# Nanobody replacements at the interface with ribosomal protein S23

The target is the 30S ribosomal protein S23 from Kosmotoga.

Target sequence: MDYVKDIYEITRNFPNDEKFALTNQLRRAAISIPSNISEGSARKTKRDFCHFLDMARGSLNETVTQLLIAQKLNYISKEYLDNTLEKAERINMMLFKLKKAITQNMINEHQR

Starting nanobody, numbered sequentially: EVQLVESGGGLVQAGGSLRLSCVASGINVSSNALAWYRQPPGNERDWVATILMGLPIYADSVKGRFTVSRDNAKNTLYLQMNSLEPEDTATYYCWDMDNDIWGQGTLVTVSS

Here is the predicted structure of the unmutated complex.
Amino acid sequence: MDYVKDIYEITRNFPNDEKFALTNQLRRAAISIPSNISEGSARKTKRDFCHFLDMARGSLNETVTQLLIAQKLNYISKEYLDNTLEKAERINMMLFKLKKAITQNMINEHQR
Amino acid sequence: EVQLVESGGGLVQAGGSLRLSCVASGINVSSNALAWYRQPPGNERDWVATILMGLPIYADSVKGRFTVSRDNAKNTLYLQMNSLEPEDTATYYCWDMDNDIWGQGTLVTVSS
């Protein structure tokens, strides 16, 4: 949730003419990250859960691209970008590790 | 330096409950991804539960019986284990996914 909160806070500083463009797209992509995780966790199969985790990673990557654009347009500083991308990489790694954990549990169950 | 210390393990009868604690130092439980793993005797570690982006997520084998939570003021991650079964017998570990740091573990034994 800190990542989504950070994006909402910084996009308040974007030019008003981005309200229905970059600001909206960035906020939508950010919300999709936890939304896909939550949707996947409610699914009946581990395969579906992993699919939603992949979708969450896709949404995360979308925010990374949009933050890079925002920095190139001088809407955010390089320092803010670098700090926020570090948070994004931690989330990416955690999504990957969670997917790996789900897959490993499947393997362990078959070996018992 | 990051340290994780688990506690609350012990011997319990099937159908019973335990609450495990993982006290963190050197990190904030509110901003780091923490997970519970368990290692059954003679087996590999299995993922149990994670809080990711504020969302509690569970392995299928513990859904509905276990609850992961955190207390930011005490910098502590909890695992509430209800309706315990002999198959839940394991050493339970707290894992900091960001720094790849493990606690020492706490033994839970569920007797039939």

All structures and binding effects described here are predictions, and none has been measured.

## The CDR loops and the target's nonpolar surface

The first mutant combines S31D in the nanobody's CDR1 with M53I in CDR2, and predicted binding is greatly reduced. In the parent, here the starting design, S31 grazes target R90 while M53 rests against target I33 and I91. Isoleucine is still nonpolar, but its branched shape may fit less well than a flexible methionine. The mutant has no reliable modelled placement, so this remains an inference.

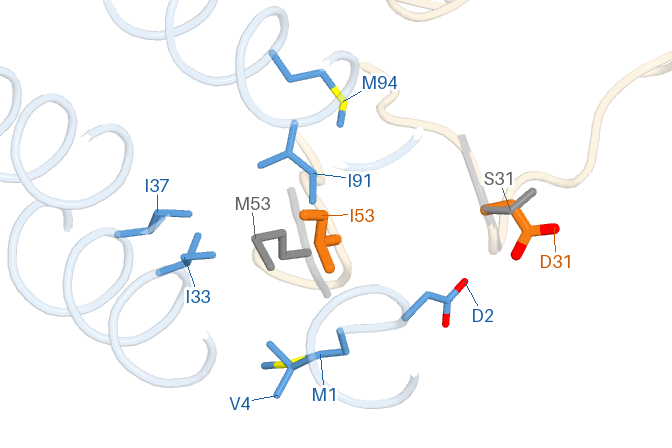
M53I and S31D are overlaid on the parent's pose near target D2, I33 and I91, with old side chains gray, new ones orange and target residues blue. Throughout, dashed lines are the polar contacts of just the one model drawn; only those that persist from model to model count as bonds in the text.

Pairing S31G with M97I in CDR3 is expected to hurt badly. The parent's M97 lies against target M94 and K97 and makes a backbone hydrogen bond to K97. Branching near the backbone could disturb that arrangement, and glycine could loosen CDR1, but the mutant's position is too uncertain to tell.

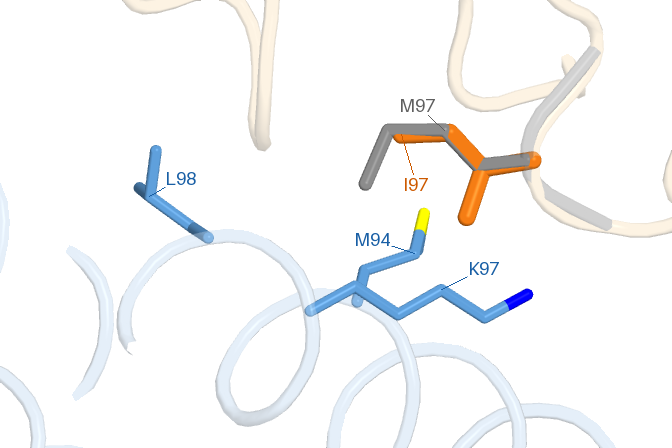
M97I is overlaid on the parent's pose beside target M94, K97 and L98.

With S31D and L52F, the nanobody is less likely to bind, by the model. L52 in CDR2 nestles among target I37, M94 and L95, where a rigid ring may be too bulky. No dependable pose emerges, and S31D could share the blame.

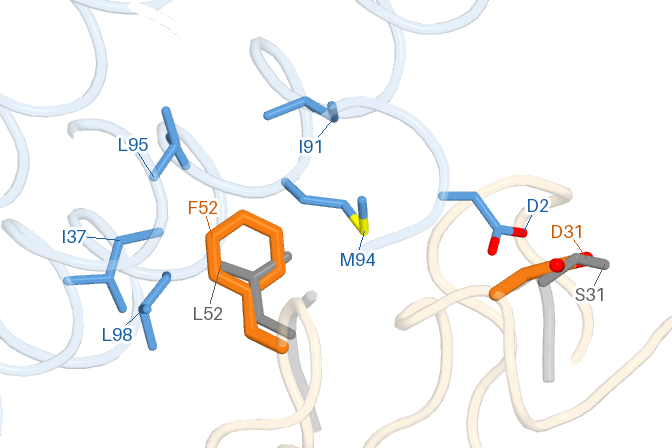
L52F and S31D are shown with target D2, I37, M94 and L95.

L55Y in CDR2 together with D98I in CDR3 is predicted to be damaging. L55 covers target P34 and I37, while D98 only brushes target R90 and M93. Tyrosine adds bulk, and isoleucine removes a negative charge near an arginine. Either could matter, though the mutant cannot be placed with confidence.

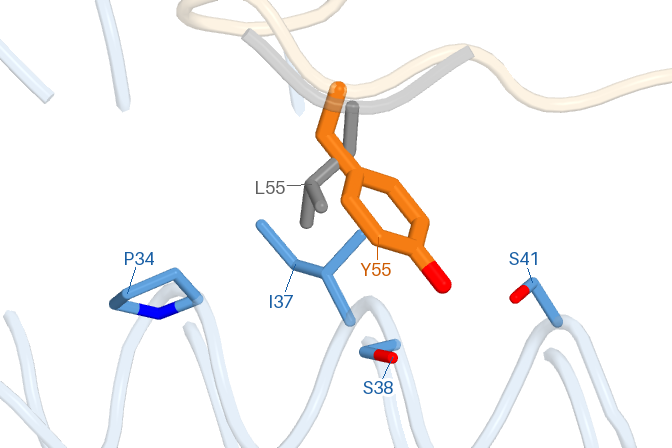
L55Y is overlaid on the parent's pose near target P34, I37, S38 and S41.

The next mutant, M53E with L55R, is far less likely to bind, by the model, and has no trustworthy pose. Both replacements bring charge to the nonpolar patch formed by target I33, P34, I37 and I91. Burying a charge without a partner costs favorable interactions with water, a plausible reason for the loss.

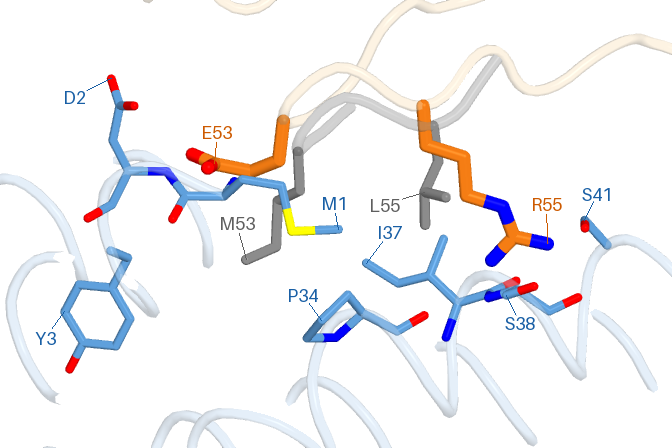
M53E and L55R are overlaid on the parent's pose near target Y3, P34 and I37.

When S31E accompanies M97F, predicted binding is greatly improved. Position 31 goes from grazing target R90 to forming a backbone hydrogen bond with it. F97 keeps methionine's contacts with target M94 and K97, including the backbone hydrogen bond, and its ring may offer a broader, firmer surface. Elsewhere, nanobody D60 gains a salt bridge to target K46, while L52 loses touch with target L95. The credit cannot be divided between the replacements, and both carry forward in the new parent.

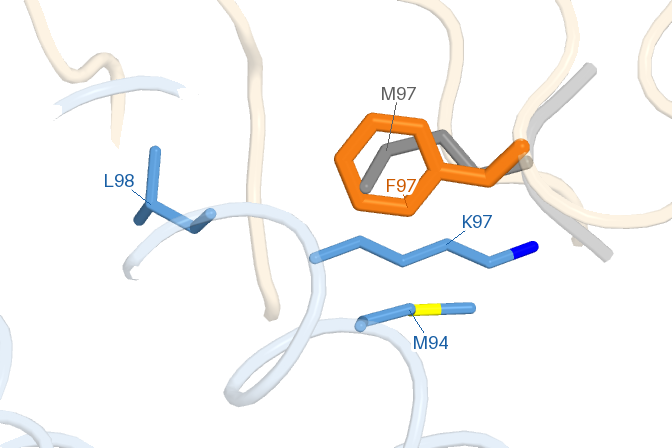
M97F is shown against target M94, K97 and L98.

## The flanks of CDR2

A33S in CDR1 plus I57Y in CDR2 is predicted to be severely damaging. The parent's A33 touches target M94, and I57 sits against target I37, S41 and F49. Serine adds polarity beside a methionine, and tyrosine may overfill the space that isoleucine occupies. Without a credible pose, neither idea can be checked.

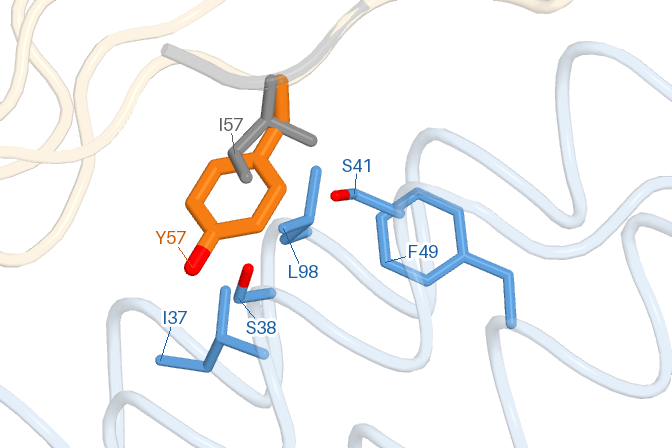
I57Y is overlaid on the parent's pose among target I37, S41 and F49.

Making T50F and I57V, both in CDR2, sharply reduces predicted binding. T50 scarcely reaches target L98, whereas F50 contacts target M94, K97 and L98. The shorter V57 keeps target S41 and F49 but gives up I37. Although other nonpolar contacts appear, the nanobody's framework residues N43, E44 and R45 lose interactions with target R112 and N108. The ring may shift the whole nanobody, so that local gains come at a cost elsewhere.

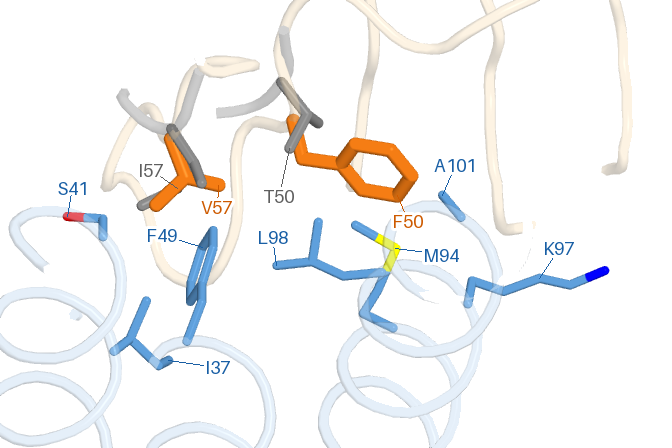
I57V and T50F are shown with target I37, F49, M94, K97 and L98.

I57V returns alongside L55F, and this pair is expected to hurt a great deal. In the parent, L55 touches target M1, P34, I37 and S38, and I57 also meets I37. Enlarging one side chain while trimming the other may spoil their shared fit, though the mutant's placement is unresolved.

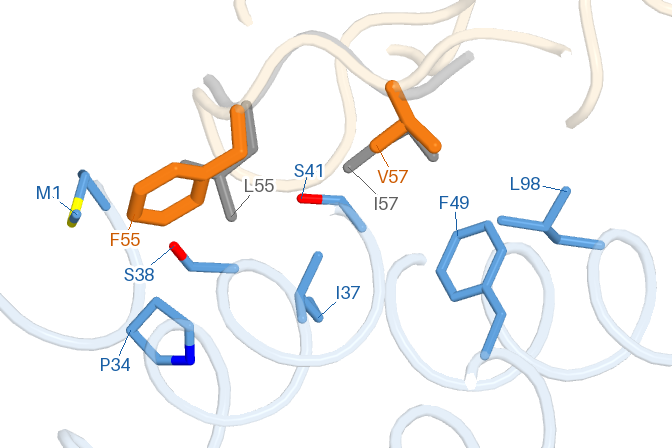
L55F and I57V are shown near target P34, I37, S38 and F49.

## CDR1, CDR3 and the region around target R90 and K97

N32D in CDR1 with N99T in CDR3 is predicted to be advantageous. N32 makes only glancing contact with target R90, and neither D32 nor either residue at 99 touches the target consistently. Nanobody W95 does regain contact with target K97. The added negative charge might suit this basic region, but the direct contacts do not explain the gain. This mutant becomes the parent.

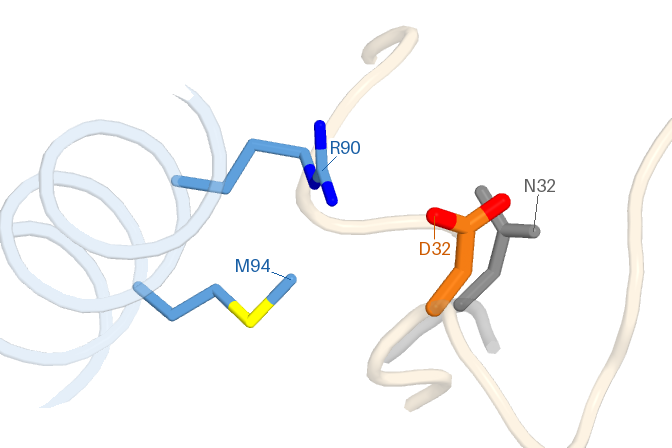
N32D is shown near target R90 and M94.

A33V combined with F97N leaves the nanobody much less likely to bind, by the model. The parent's F97 spans target M94, K97 and L98, a surface that a small polar asparagine would probably cover poorly. Valine may also crowd target M94 where alanine fits. No convincing pose is available to separate these effects.

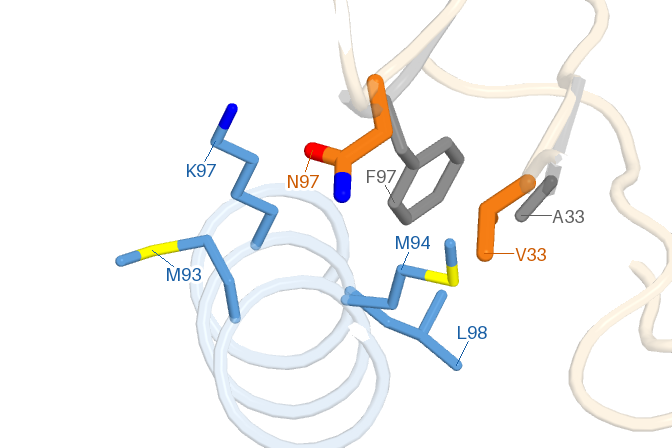
F97N and A33V are overlaid on the parent's pose beside target M93, M94, K97 and L98.

Predicted binding is again greatly reduced by L55F, now paired with the reversal T99N. T99 has no lasting target contact, whereas L55 lies over target P34, I37 and S38. The mutant's position is uncertain and the reversal may contribute, but every mutant with a ring at 55 has fared poorly, which suggests limited room.

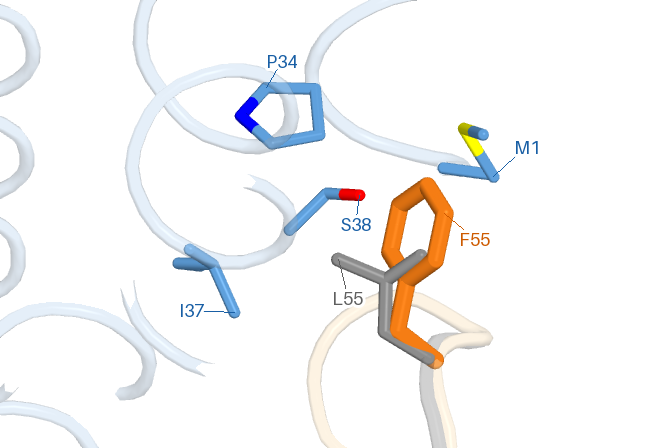
L55F is shown with target M1, P34, I37 and S38.

D32Y with the reversal F97M is expected to hurt considerably. Y32 reaches target R90, where D32 had no steady partner. M97 retains target M94 and K97, along with the backbone hydrogen bond, but loses L98. Framework N43 and E44 also lose their hydrogen bonds to target R112. The result is consistent with a preference for phenylalanine at 97, without isolating it.

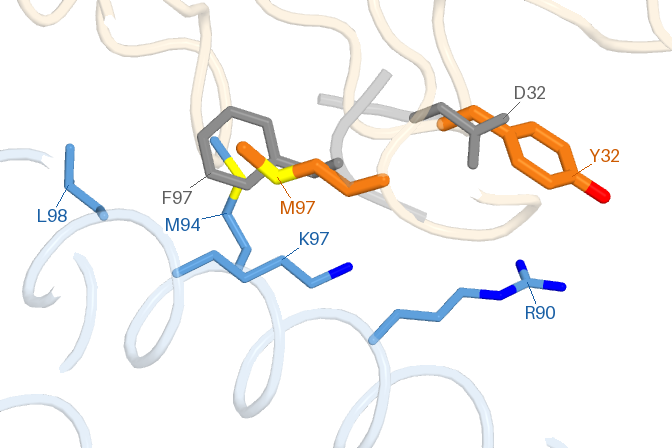
F97M and D32Y are shown with target R90, M94, K97 and L98.

The pair T50M and D98Q is predicted to be highly damaging. M50 makes fuller contact with target L98 than threonine does, and Q98 hydrogen-bonds to target R90, which D98 only skims. Yet N43 and E44 again let go of target R112. As with T50F, extra bulk at 50 may displace the framework, and losing the charge at 98 could add to the cost.

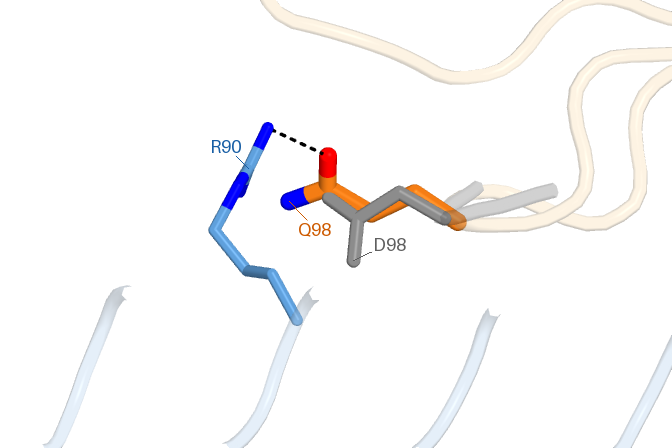
D98Q is shown beside target R90.

With L55V and D98E, the nanobody is more likely to bind, by the model. V55 keeps target I37 and S38 but releases P34, which nanobody M53 now touches. E98 preserves the negative charge and reaches farther, settling against target R90 and M93, while nanobody D100 gains a salt bridge to target K97. A smaller side chain at 55 and a longer one at 98 may seat both loops better. Both replacements pass into the new parent.

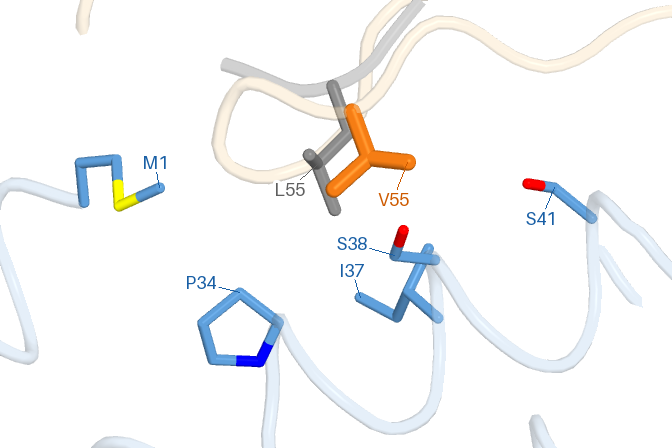
L55V is shown near target P34, I37 and S38.

## The target surface from I33 to F49

A33D together with M53L greatly reduces predicted binding. The parent's A33 is just within reach of target M94, and M53 stretches across target I33, P34, I37 and I91. Aspartate would put charge beside a nonpolar residue, and leucine may lack methionine's reach. The mutant has no reliable pose to support either explanation.

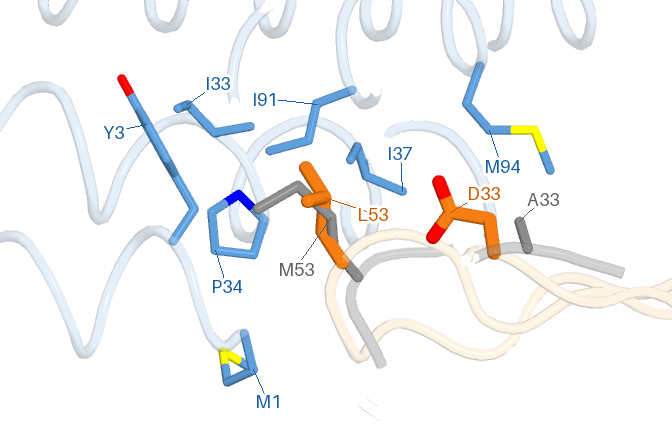
M53L and A33D are overlaid on the parent's pose near target I33, P34, I91 and M94.

I57P with A59L, both in CDR2, is expected to hurt substantially. P57 keeps target F49 but loses I37 and S41, and proline may also distort the backbone. L59 merely brushes target K46 and N105, adding little to alanine's faint contact with N105.

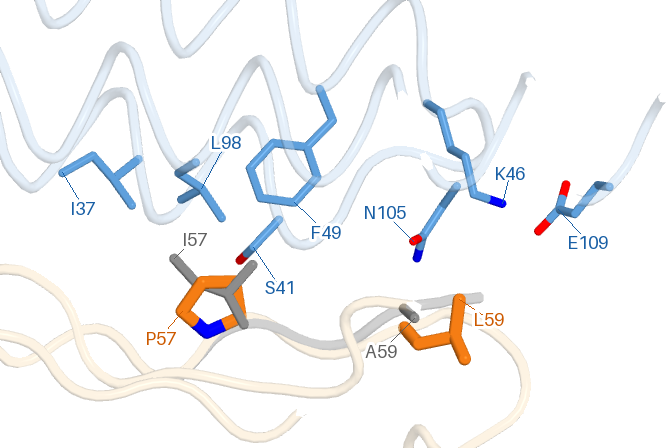
I57P and A59L are shown with target I37, S41, K46, F49 and N105.

## The whole interface

The best design overall is the parent formed with L55V and D98E, which also carries S31E, N32D, M97F and N99T. Its modelled interface is confident, and its predicted binding is greatly improved over the start.

Final sequence: EVQLVESGGGLVQAGGSLRLSCVASGINVSEDALAWYRQPPGNERDWVATILMGVPIYADSVKGRFTVSRDNAKNTLYLQMNSLEPEDTATYYCWDFETDIWGQGTLVTVSS

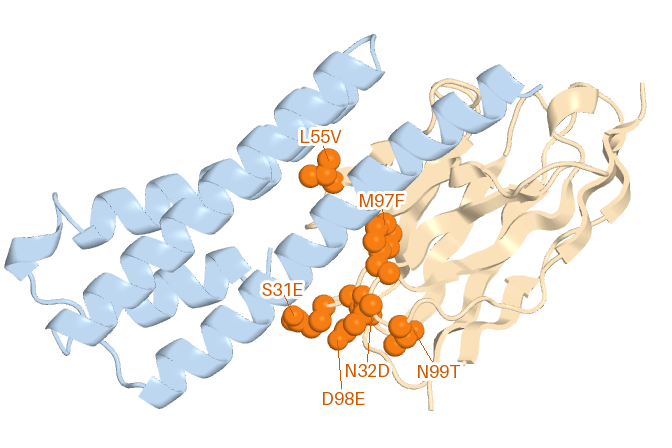
The final complex is shown with the target pale blue, the nanobody pale orange and the side chains that differ from the start as orange spheres.

The predictions favor a close-fitting nonpolar center. Nanobody L52, M53, V55 and I57 surround target I37 and its neighbors, framework W47 covers target L98, A101 and I102, and F97 lies across target M94, K97 and L98. The favored side chains are a flexible methionine at 53, a compact aliphatic residue at 55, isoleucine at 57 and an aromatic ring at 97.

Around this center, the predictions favor acidic residues facing the target's basic ones: E98 against R90, D100 with K97, D60 with K46, and E44 and D46 with R112. Nanobody N43 and R45 add hydrogen bonds to target R112 and N108, respectively. Not every acid has such a partner, since in the final model nanobody D32 touches target M94 and E31 sits near the like-charged target D2.

Because every replacement came in a pair, the cautions are inferences. The predictions argue against rings at 52, 55 or 57, charge at 53 or 55, more bulk at 50, replacing A33, and any local gain that costs the framework its hold on target R112.